Engineer: An arginine on a strand, with a tyrosine and a leucine nearby, marks this site on the outer membrane lipoprotein-sorting protein from Rufibacter. The binder is a nanobody, numbered sequentially rather than by an antibody scheme.

The target sequence is: MRLILFLLLFSGSLLSLKCQQNAPATENSTADPKAAAIAQNVMEALGGQEGWDNTRYLAWTFNNQYHVWDKKTNDLRYERGDSLVVIYNLDNKEGQVFLRGTQVTDTATANPILRRMYPAWANNSYWLLMPYKLQDPGVTLAYVGEGKTQAGAPAEILQMTFSKVGVTPENKYLVAVDKQSNLITEWSYFSKYTDDTATFTRPWTNYQRYGDILLSSGRSTDPADRVNIRDIAVPASLPAEVFKSPTPLDRSRIK

The starting nanobody is: EVQLVESGGGLVQPGGSLRLSCAASGFTFSSYSMSWVRQAPGKGLEWIGRIKKDGNTDYNPSLKSLVTISRDNSKNTLYLQMNSLRAEDTATYYCARVDPGFEDDDSKLGGLDYWGQGTTVTVSS

Here is the predicted structure of the unmutated complex.
């Protein structure tokens, strides 16, 4: 299954679009009070809103894509394999593409790669950071009920949708909040809101502390699966070359 | 460690033919689509084509009549057959692996994750 195709349809444009609009429009949505209370408990278990707001630098690998993101400036470093490096800014959507250490100046080659950076960041950051985004502008939460994860653990089930209340959404997530820890431990994605069968269901396991926040790395029962998040770091500072070097970084220096 | 090593380059006369090889190691070769890319002196990178893991191929339309890509999974080897070579086909030729998550990359080059060091073909009388 091509995770990128499904994730691009969900994540990047729709989330960015909602965040770029006047936030008060989504603040007027009727919230489910039980869903909101569960979401607040999740945020507290993760380290709280202040820990998230104070986090500046994030690094991670998802699906063979390595990222270093400066959350304050919206500078992004993106790497794939041993040859592709992109230095990019999420606000102005401009950047430089390097292949095998040489800048790509041919716009027919560079422009398709650059056009992917924002959707890739949005999708790939959602696979790392979704639990911090439950109450973002444009998200509608509903309490579904009690359930169990595929591992059999009791959970409170929340639905996330991304349209106005009363409008049928295109897609949905169901997230399982573990009743004991208040951490999200599973999610299911439905590419059509009305589907009875999830497009995928993935665990959220191996929570660890990085700076002031908890982040989960496990997305599969197979530890070799590319969907698992690797190279996670929340560094206090970055080496100077991070937003300059045309060749892949030594990731061990990003910690 | 993923390694790709091209061979078979050299001097060839105009109108001639040449077959390049790429030896793969450090990964399950049969599970990956593979590409050839070339770079003429002073020019940008030019995607030649791809062979999928099922054996189906697609090519740069401007090169389609000149090239055939094949693979031998039992030998972990990718091939590029070039025919009716011209002086403008002088280039360094690279073997590259297609990242399975990025087979539909519109740029073609942006979907490649590991590259060989290249082999040089010179078409000259």
């Amino acid at each position: 299954m091509r995770l990128i195709l499904f994730l691009l349809l969900f994540s990047g444009s729709l989330l960015s679009l909602k965040c770029q609009q006047n936030a008060p429009a989504t603040e007027n949505s009727t919230a489910d009070p039980k869903a909101a209370a569960i979401a607040q408990n999740v945020m507290e278990a993760l380290g709280g809103q202040e820990g998230w707001d104070n986090t500046r630098y994030l690094a991670w690998t998802f699906n063979n894509q390595y990222h270093v993101w400066d959350k304050k400036t919206n500078d992004l470093r993106y790497e794939r394999g041993d040859s592709l490096v992109v230095i990019y800014n999420l606000d102005n959507k401009e950047g430089q593409v390097f292949l095998r250490g040489t800048q790509v100046t041919d716009t027919a080659t560079a422009n398709p790669i650059l056009r992917r950076m924002y959707p890739a960041w949005a999708n790939n950051s959602y696979w790392l950071l979704m639990p911090y985004k439950l109450q973002d502008p444009g998200v509608t939460l509903a309490y579904v009920g009690e359930g169990k994860t595929q591992a059999g653990a009791p959970a409170e089930i929340l639905q996330m949708t991304f349209s106005k209340v009363g409008v049928t959404p295109e897609n949905k997530y169901l997230v399982a909040v573990d009743k004991q820890s208040n951490l999200i431990t599973e999610w299911s994605y439905f590419s059509k809101y009305t589907d009875d069968t999830a497009t995928f269901t993935r665990p959220w396991t191996n929570y660890q502390r990085y700076g002031d926040i908890l982040l989960s790395s496990g997305r599969s029962t197979d530890p070799a699966d590319r969907v698992n998040i690797r190279d996670i770091a929340v560094p206090a500072s970055l080496p100077a070359e991070v937003f300059k070097s045309p060749t892949p970084l030594d990731r061990s220096r990003i910690k | 460690e993923v390694q790709l090593v091209e061979s078979g380059g050299g001097l060839v006369q105009p109108g001639g033919s040449l077959r390049l090889s790429c030896a793969a190691s450090g990964f399950t070769f049969s599970s990956y689509s593979m590409s050839w890319v070339r770079q003429a002196p002073g020019k940008g990178l030019e995607w030649i084509g791809r062979i999928k893991k099922d054996g189906n191929t697609d090519y740069n339309p401007s090169l389609k009549s000149l090239v055939t890509i094949s693979r031998d999974n039992s030998k972990n080897t990718l091939y590029l057959q070039m025919n009716s070579l011209r002086a403008e086909d002088t280039a360094t030729y690279y073997c590259a692996r297609v990242d399975p998550g990025f087979e539909d990359d519109d740029s073609k080059l942006g979907g490649l994750d590991y590259w060989g060091q290249g082999t040089t073909v010179t078409v000259s009388s």

Analyst: That arginine is the target's Arg80, and the nanobody meets it with its CDR3 loop. Every structure and binding effect here, however reasonable it looks, is a prediction and not a measurement.

Engineer: The first step makes two CDR3 replacements, p.Pro100Tyr and p.Asp113His. What happens?

Analyst: Predicted affinity decreases sharply, so neither is kept. Originally, binder Pro100 only grazes target Arg226, while binder Asp113 forms a backbone-to-backbone hydrogen bond with target Asp82. The variant cannot be placed reliably on the target, so there are no new contacts to read. The loop may change shape, but either replacement could be responsible.

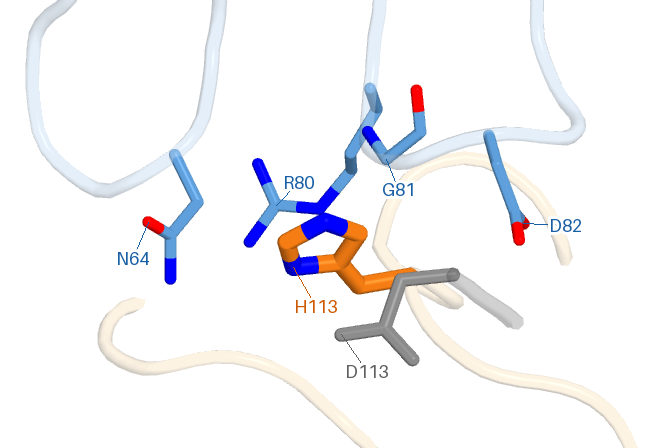
The p.Asp113His replacement, with the old side chain in gray, the new one in orange, and target Asn64, Arg80, Gly81 and Asp82 in blue. In every panel, a dashed line is a polar contact in that particular model; the text goes by what most predictions agree on, which may be fewer bonds.

Engineer: What about p.Phe102Gln, also in CDR3?

Analyst: Predicted binding is essentially unchanged, and the starting design stays. The phenylalanine rests against target Ile4, Gln65 and Arg80. Glutamine keeps the Arg80 contact and hydrogen-bonds to target Arg116. Elsewhere, binder Asp113 reaches Arg80 and binder Leu109 leaves target Thr109. The gains and losses seem to cancel.

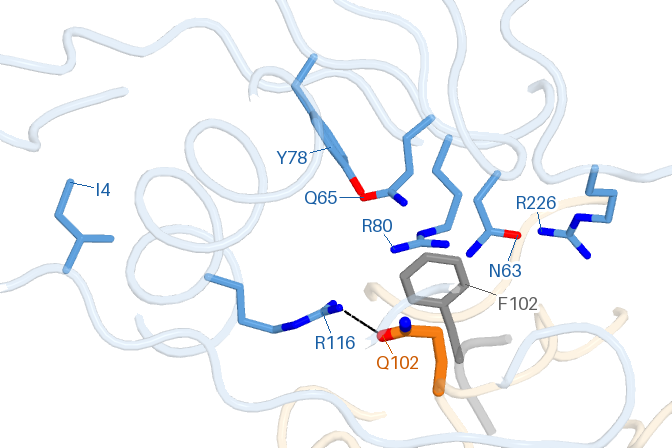
The p.Phe102Gln replacement with target Ile4, Gln65, Arg80 and Arg116.

Engineer: And p.Ser107Tyr, further along the loop?

Analyst: It ranks worse and is dropped. The small serine fits against Pro112 and Ile113 on a target helix. Tyrosine lies against target Arg116 instead, and the nanobody shifts. Binder Asp105 loses its salt bridge to Arg116, and framework Tyr94 loses its hydrogen bond to target Arg100. The ring is probably too bulky for the original fit.

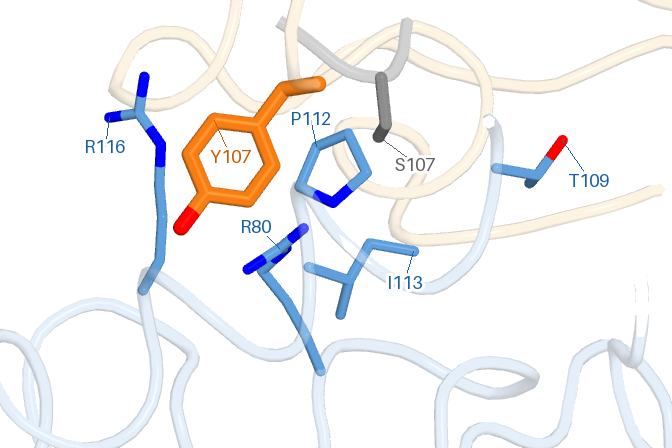
The p.Ser107Tyr replacement with target Pro112, Ile113 and Arg116.

Engineer: How does p.Phe102Tyr fare?

Analyst: Predicted binding is reduced, so Phe102 remains. Tyrosine hydrogen-bonds to target Gln65 and touches Arg80 and Arg116, but gives up Ile4, while binder Ser107 loses target Ile113. Glutamine also gives up Ile4 without penalty, so that loss is a poor explanation. Accommodating a hydroxyl on a rigid ring may displace the loop, though the contacts don't settle it.

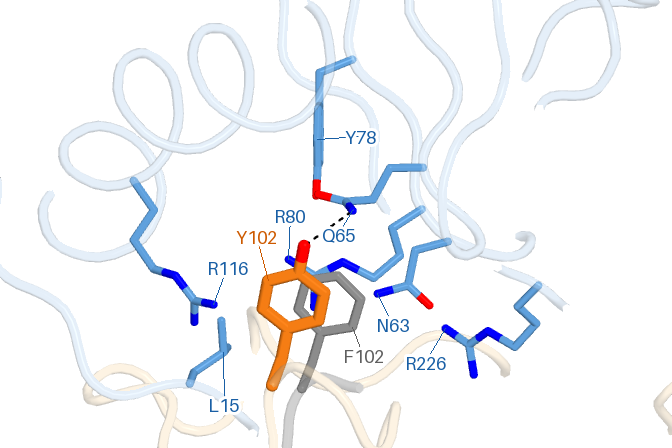
The p.Phe102Tyr replacement with target Gln65, Arg80 and Arg116.

Engineer: What does p.Gly110Phe do in CDR3?

Analyst: Predicted affinity increases, making this the best design so far. Glycine offers only a backbone hydrogen bond to target Arg80. Phenylalanine keeps it and sets its ring among the target's strand residues Tyr78, Arg80 and Leu84 and helix residues Ile113, Arg116 and Met117. It likely fills a largely nonpolar pocket, where even the arginines can contribute their hydrocarbon stems.

That apparently outweighs binder Ser107 parting from target Ile113, and binder Leu109 from target Leu99. The hydrogen bond to target Arg100 also passes from binder Tyr94 to binder Gln117.

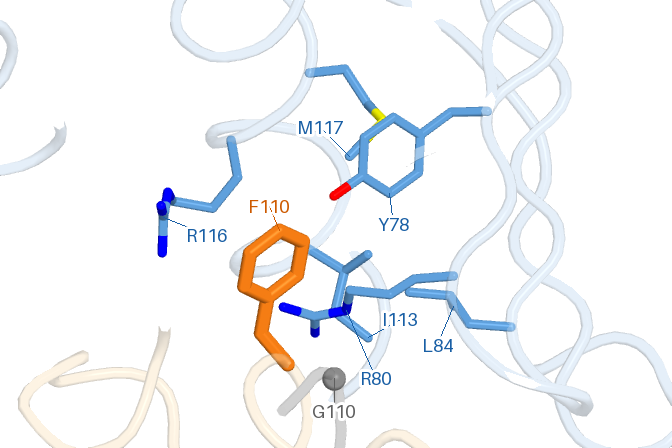
The p.Gly110Phe replacement with target Tyr78, Arg80, Leu84, Ile113, Arg116 and Met117.

Engineer: From there, what about p.Phe110Glu with p.Tyr114Ile, at the end of CDR3?

Analyst: The pair is predicted to be severely damaging and is discarded. Glutamate holds the backbone bond to target Arg80, but of the ring's packing partners it retains only Ile113. Binder Tyr114 covers target Gly81 and Asp82, whereas isoleucine reaches just Asp82. A charge in a greasy pocket is a plausible cause, despite the neighboring arginines, but this step cannot separate the two replacements.

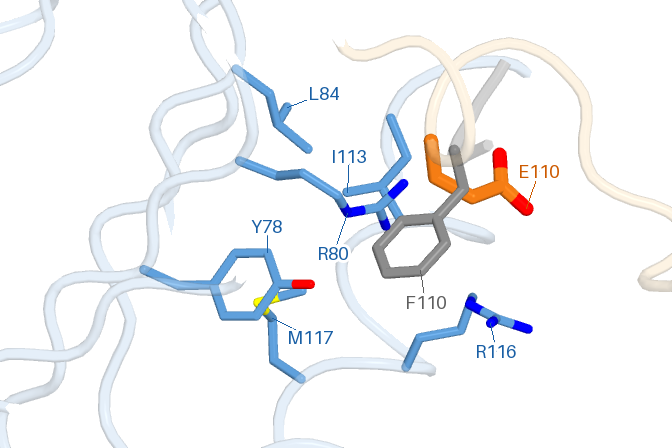
The p.Phe110Glu replacement with target Tyr78, Arg80, Ile113 and Arg116.

Engineer: And the CDR3 pair p.Gly101Val and p.Phe110Met?

Analyst: That ranks far worse, and neither carries forward. Binder Gly101 only brushes target Arg226, and valine contacts target Phe10 instead. Methionine preserves the backbone bond and all the ring's partners except target Leu84. Such modest changes hardly explain so large a drop. A flexible chain may fill the pocket less well than a flat ring, or branched valine may strain the loop.

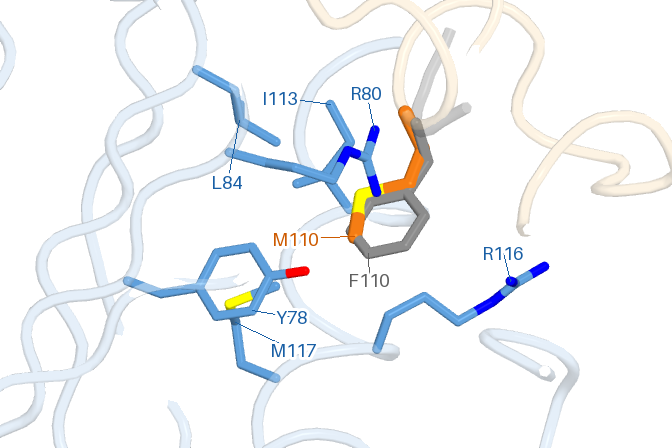
The p.Phe110Met replacement with target Tyr78, Arg80, Leu84 and Met117.

Engineer: What comes of p.Gly101Tyr with p.Asp106Glu, in the same loop?

Analyst: Predicted binding is improved, and both join the best design so far. Unlike glycine, binder Tyr101 lies against the target loop residues Asn63 and Arg226. Binder Asp106 has no steady partner, and Glu106 just skims target Arg116.

Binder Tyr94 regains its bond to target Arg100, binder Leu109 returns to target Leu99, and framework Trp115 adds a backbone hydrogen bond to target Asp82, although binder Asp99 loses its bond to target Asn64. The new ring is a tempting explanation, but the credit belongs to the pair.

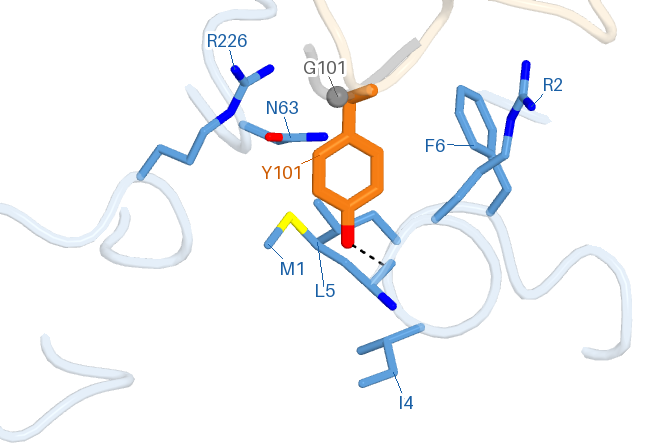
The p.Gly101Tyr replacement with target Asn63 and Arg226.

Engineer: How about p.Asp105Glu, in the middle of CDR3?

Analyst: By the model, this design is more likely to bind, and it becomes the best design so far. By now Asp105 has only a glancing contact with target Arg116. Glutamate, one methylene longer, lies along that arginine and forms a salt bridge. Binder Glu106 also settles against target Pro112 and pairs with target Arg115. The extra reach probably lets both acids engage this positively charged helix.

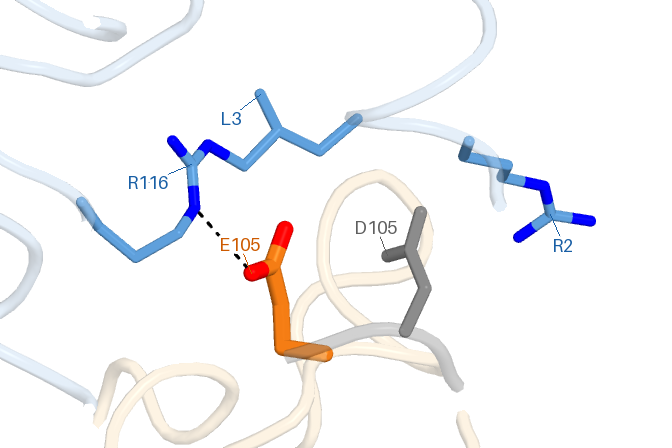
The p.Asp105Glu replacement with target Arg2, Leu3 and Arg116.

Engineer: What is the effect of nearby p.Glu103Trp?

Analyst: Predicted affinity decreases, so Glu103 stays. Neither side chain contacts the target steadily, which suggests an indirect effect through the loop's shape. Binder Glu105 loses its packing and salt bridge with target Arg116. Binder Asp104 takes over the bridge and binder Phe102 reaches target Asn63, apparently without making up the loss.

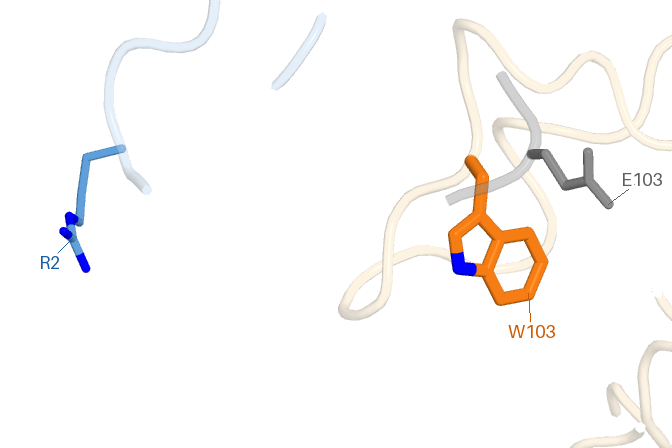
The p.Glu103Trp replacement with target Arg2.

Engineer: And p.Tyr114Asn?

Analyst: It is predicted to be tolerated, with no clear gain, so Tyr114 is retained. Tyrosine spans Gly81 and Asp82 in a target loop, while asparagine touches only Asp82 but hydrogen-bonds to it. A polar contact seems able to stand in for the ring here.

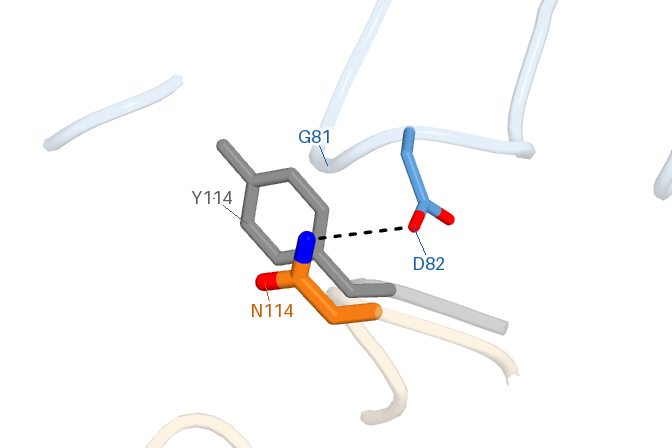
The p.Tyr114Asn replacement with target Gly81 and Asp82.

Engineer: What happens with p.Tyr101Ile?

Analyst: The model finds it less likely to bind, and it is set aside. Isoleucine keeps target Asn63 and gains a backbone hydrogen bond to target Arg2, but loses the tyrosine's contact with Arg226. A short, branched side chain probably cannot cover that arginine as a ring does.

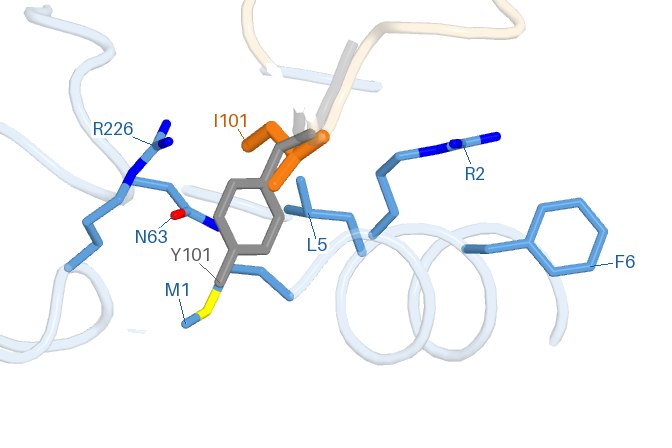
The p.Tyr101Ile replacement with target Arg2, Asn63 and Arg226.

Engineer: And with p.Tyr101Phe?

Analyst: It ranks about the same, so Tyr101 stays. Phenylalanine keeps both target Asn63 and Arg226, and also touches target Arg2. Taken with the isoleucine result, this suggests that the aromatic ring matters and the hydroxyl is dispensable.

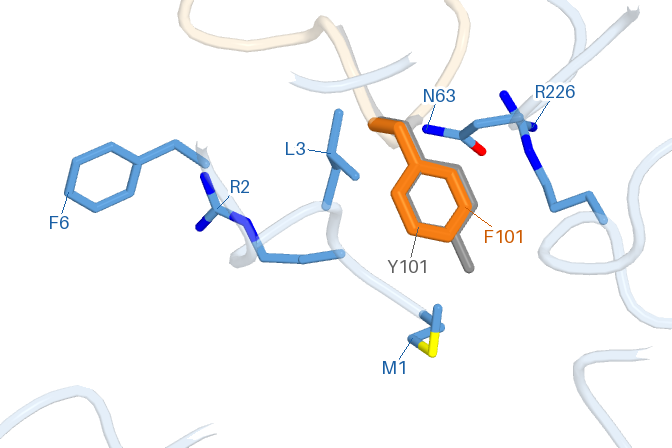
The p.Tyr101Phe replacement with target Arg2, Asn63 and Arg226.

Engineer: What does p.Phe110Gly do in this background?

Analyst: Predicted binding is greatly reduced, and Phe110 is kept. The backbone bond to target Arg80 survives, but all the ring's packing disappears. Binder Asp99 regains target Asn64, binder Ser107 regains target Ile113, and binder Glu105 forms a salt bridge with Arg80, yet these do not compensate. As a lone replacement, it is good evidence that filling the pocket matters in the model.

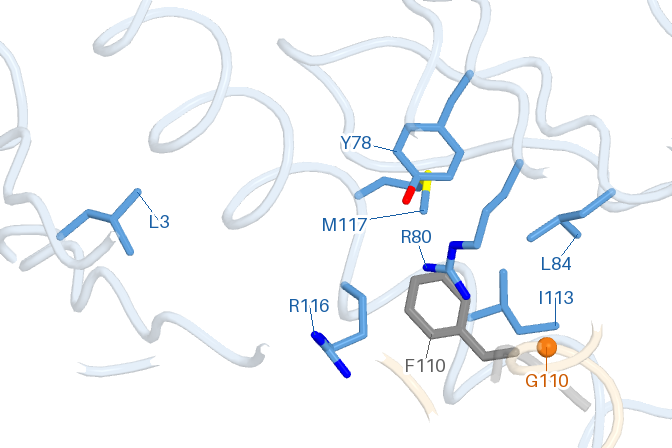
The p.Phe110Gly replacement with target Tyr78, Arg80, Leu84, Ile113, Arg116 and Met117.

Engineer: Which design is best overall?

Analyst: The one carrying p.Gly101Tyr, p.Asp105Glu, p.Asp106Glu and p.Gly110Phe. It ranks far better than the start, and its interface is predicted with confidence.

Its sequence is: EVQLVESGGGLVQPGGSLRLSCAASGFTFSSYSMSWVRQAPGKGLEWIGRIKKDGNTDYNPSLKSLVTISRDNSKNTLYLQMNSLRAEDTATYYCARVDPYFEDEESKLFGLDYWGQGTTVTVSS

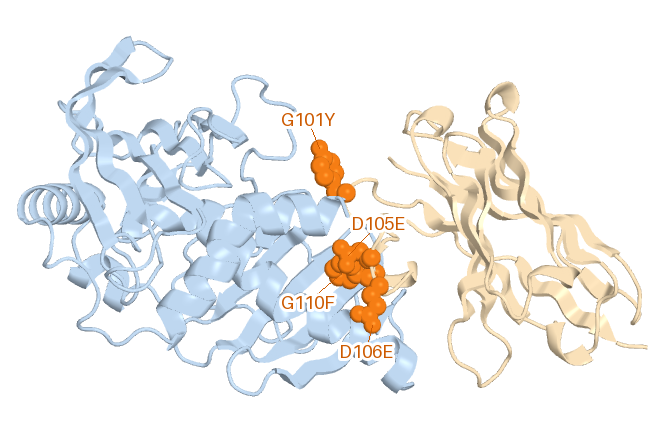
The whole final complex, with the target in pale blue, the binder in pale orange, and side chains that differ from the start as orange spheres.

Engineer: So what does this target want from a binder?

Analyst: The predictions most clearly favor phenylalanine at binder position 110, with its ring between the target's strands and helix and its backbone bonded to target Arg80. They favor an aromatic ring at 101, against target Asn63 and Arg226, and glutamate at 105 to reach target Arg116. Binder Glu106 pairs with target Arg115, though its own contribution is never isolated.

Around these, binder Asp99 pairs with target Arg226, binder Asp113 bonds to the backbone of target Asp82, and framework Leu45, Tyr94 and Trp115 together cover target Ser83, Leu99 and Arg100. None of these is varied alone. There is latitude for glutamine at binder position 102 and asparagine at 114.

The predictions disfavor glycine at 110, isoleucine at 101, tyrosine at 102 or 107, and tryptophan at 103, even though that position has no steady target contact. Glutamate or methionine at 110, and the replacements at 100 and 113, rank poorly but appear only in pairs. Overall, the model prefers rings where the target has room for them, acids long enough to reach its arginines, and a small residue at 107 against the helix.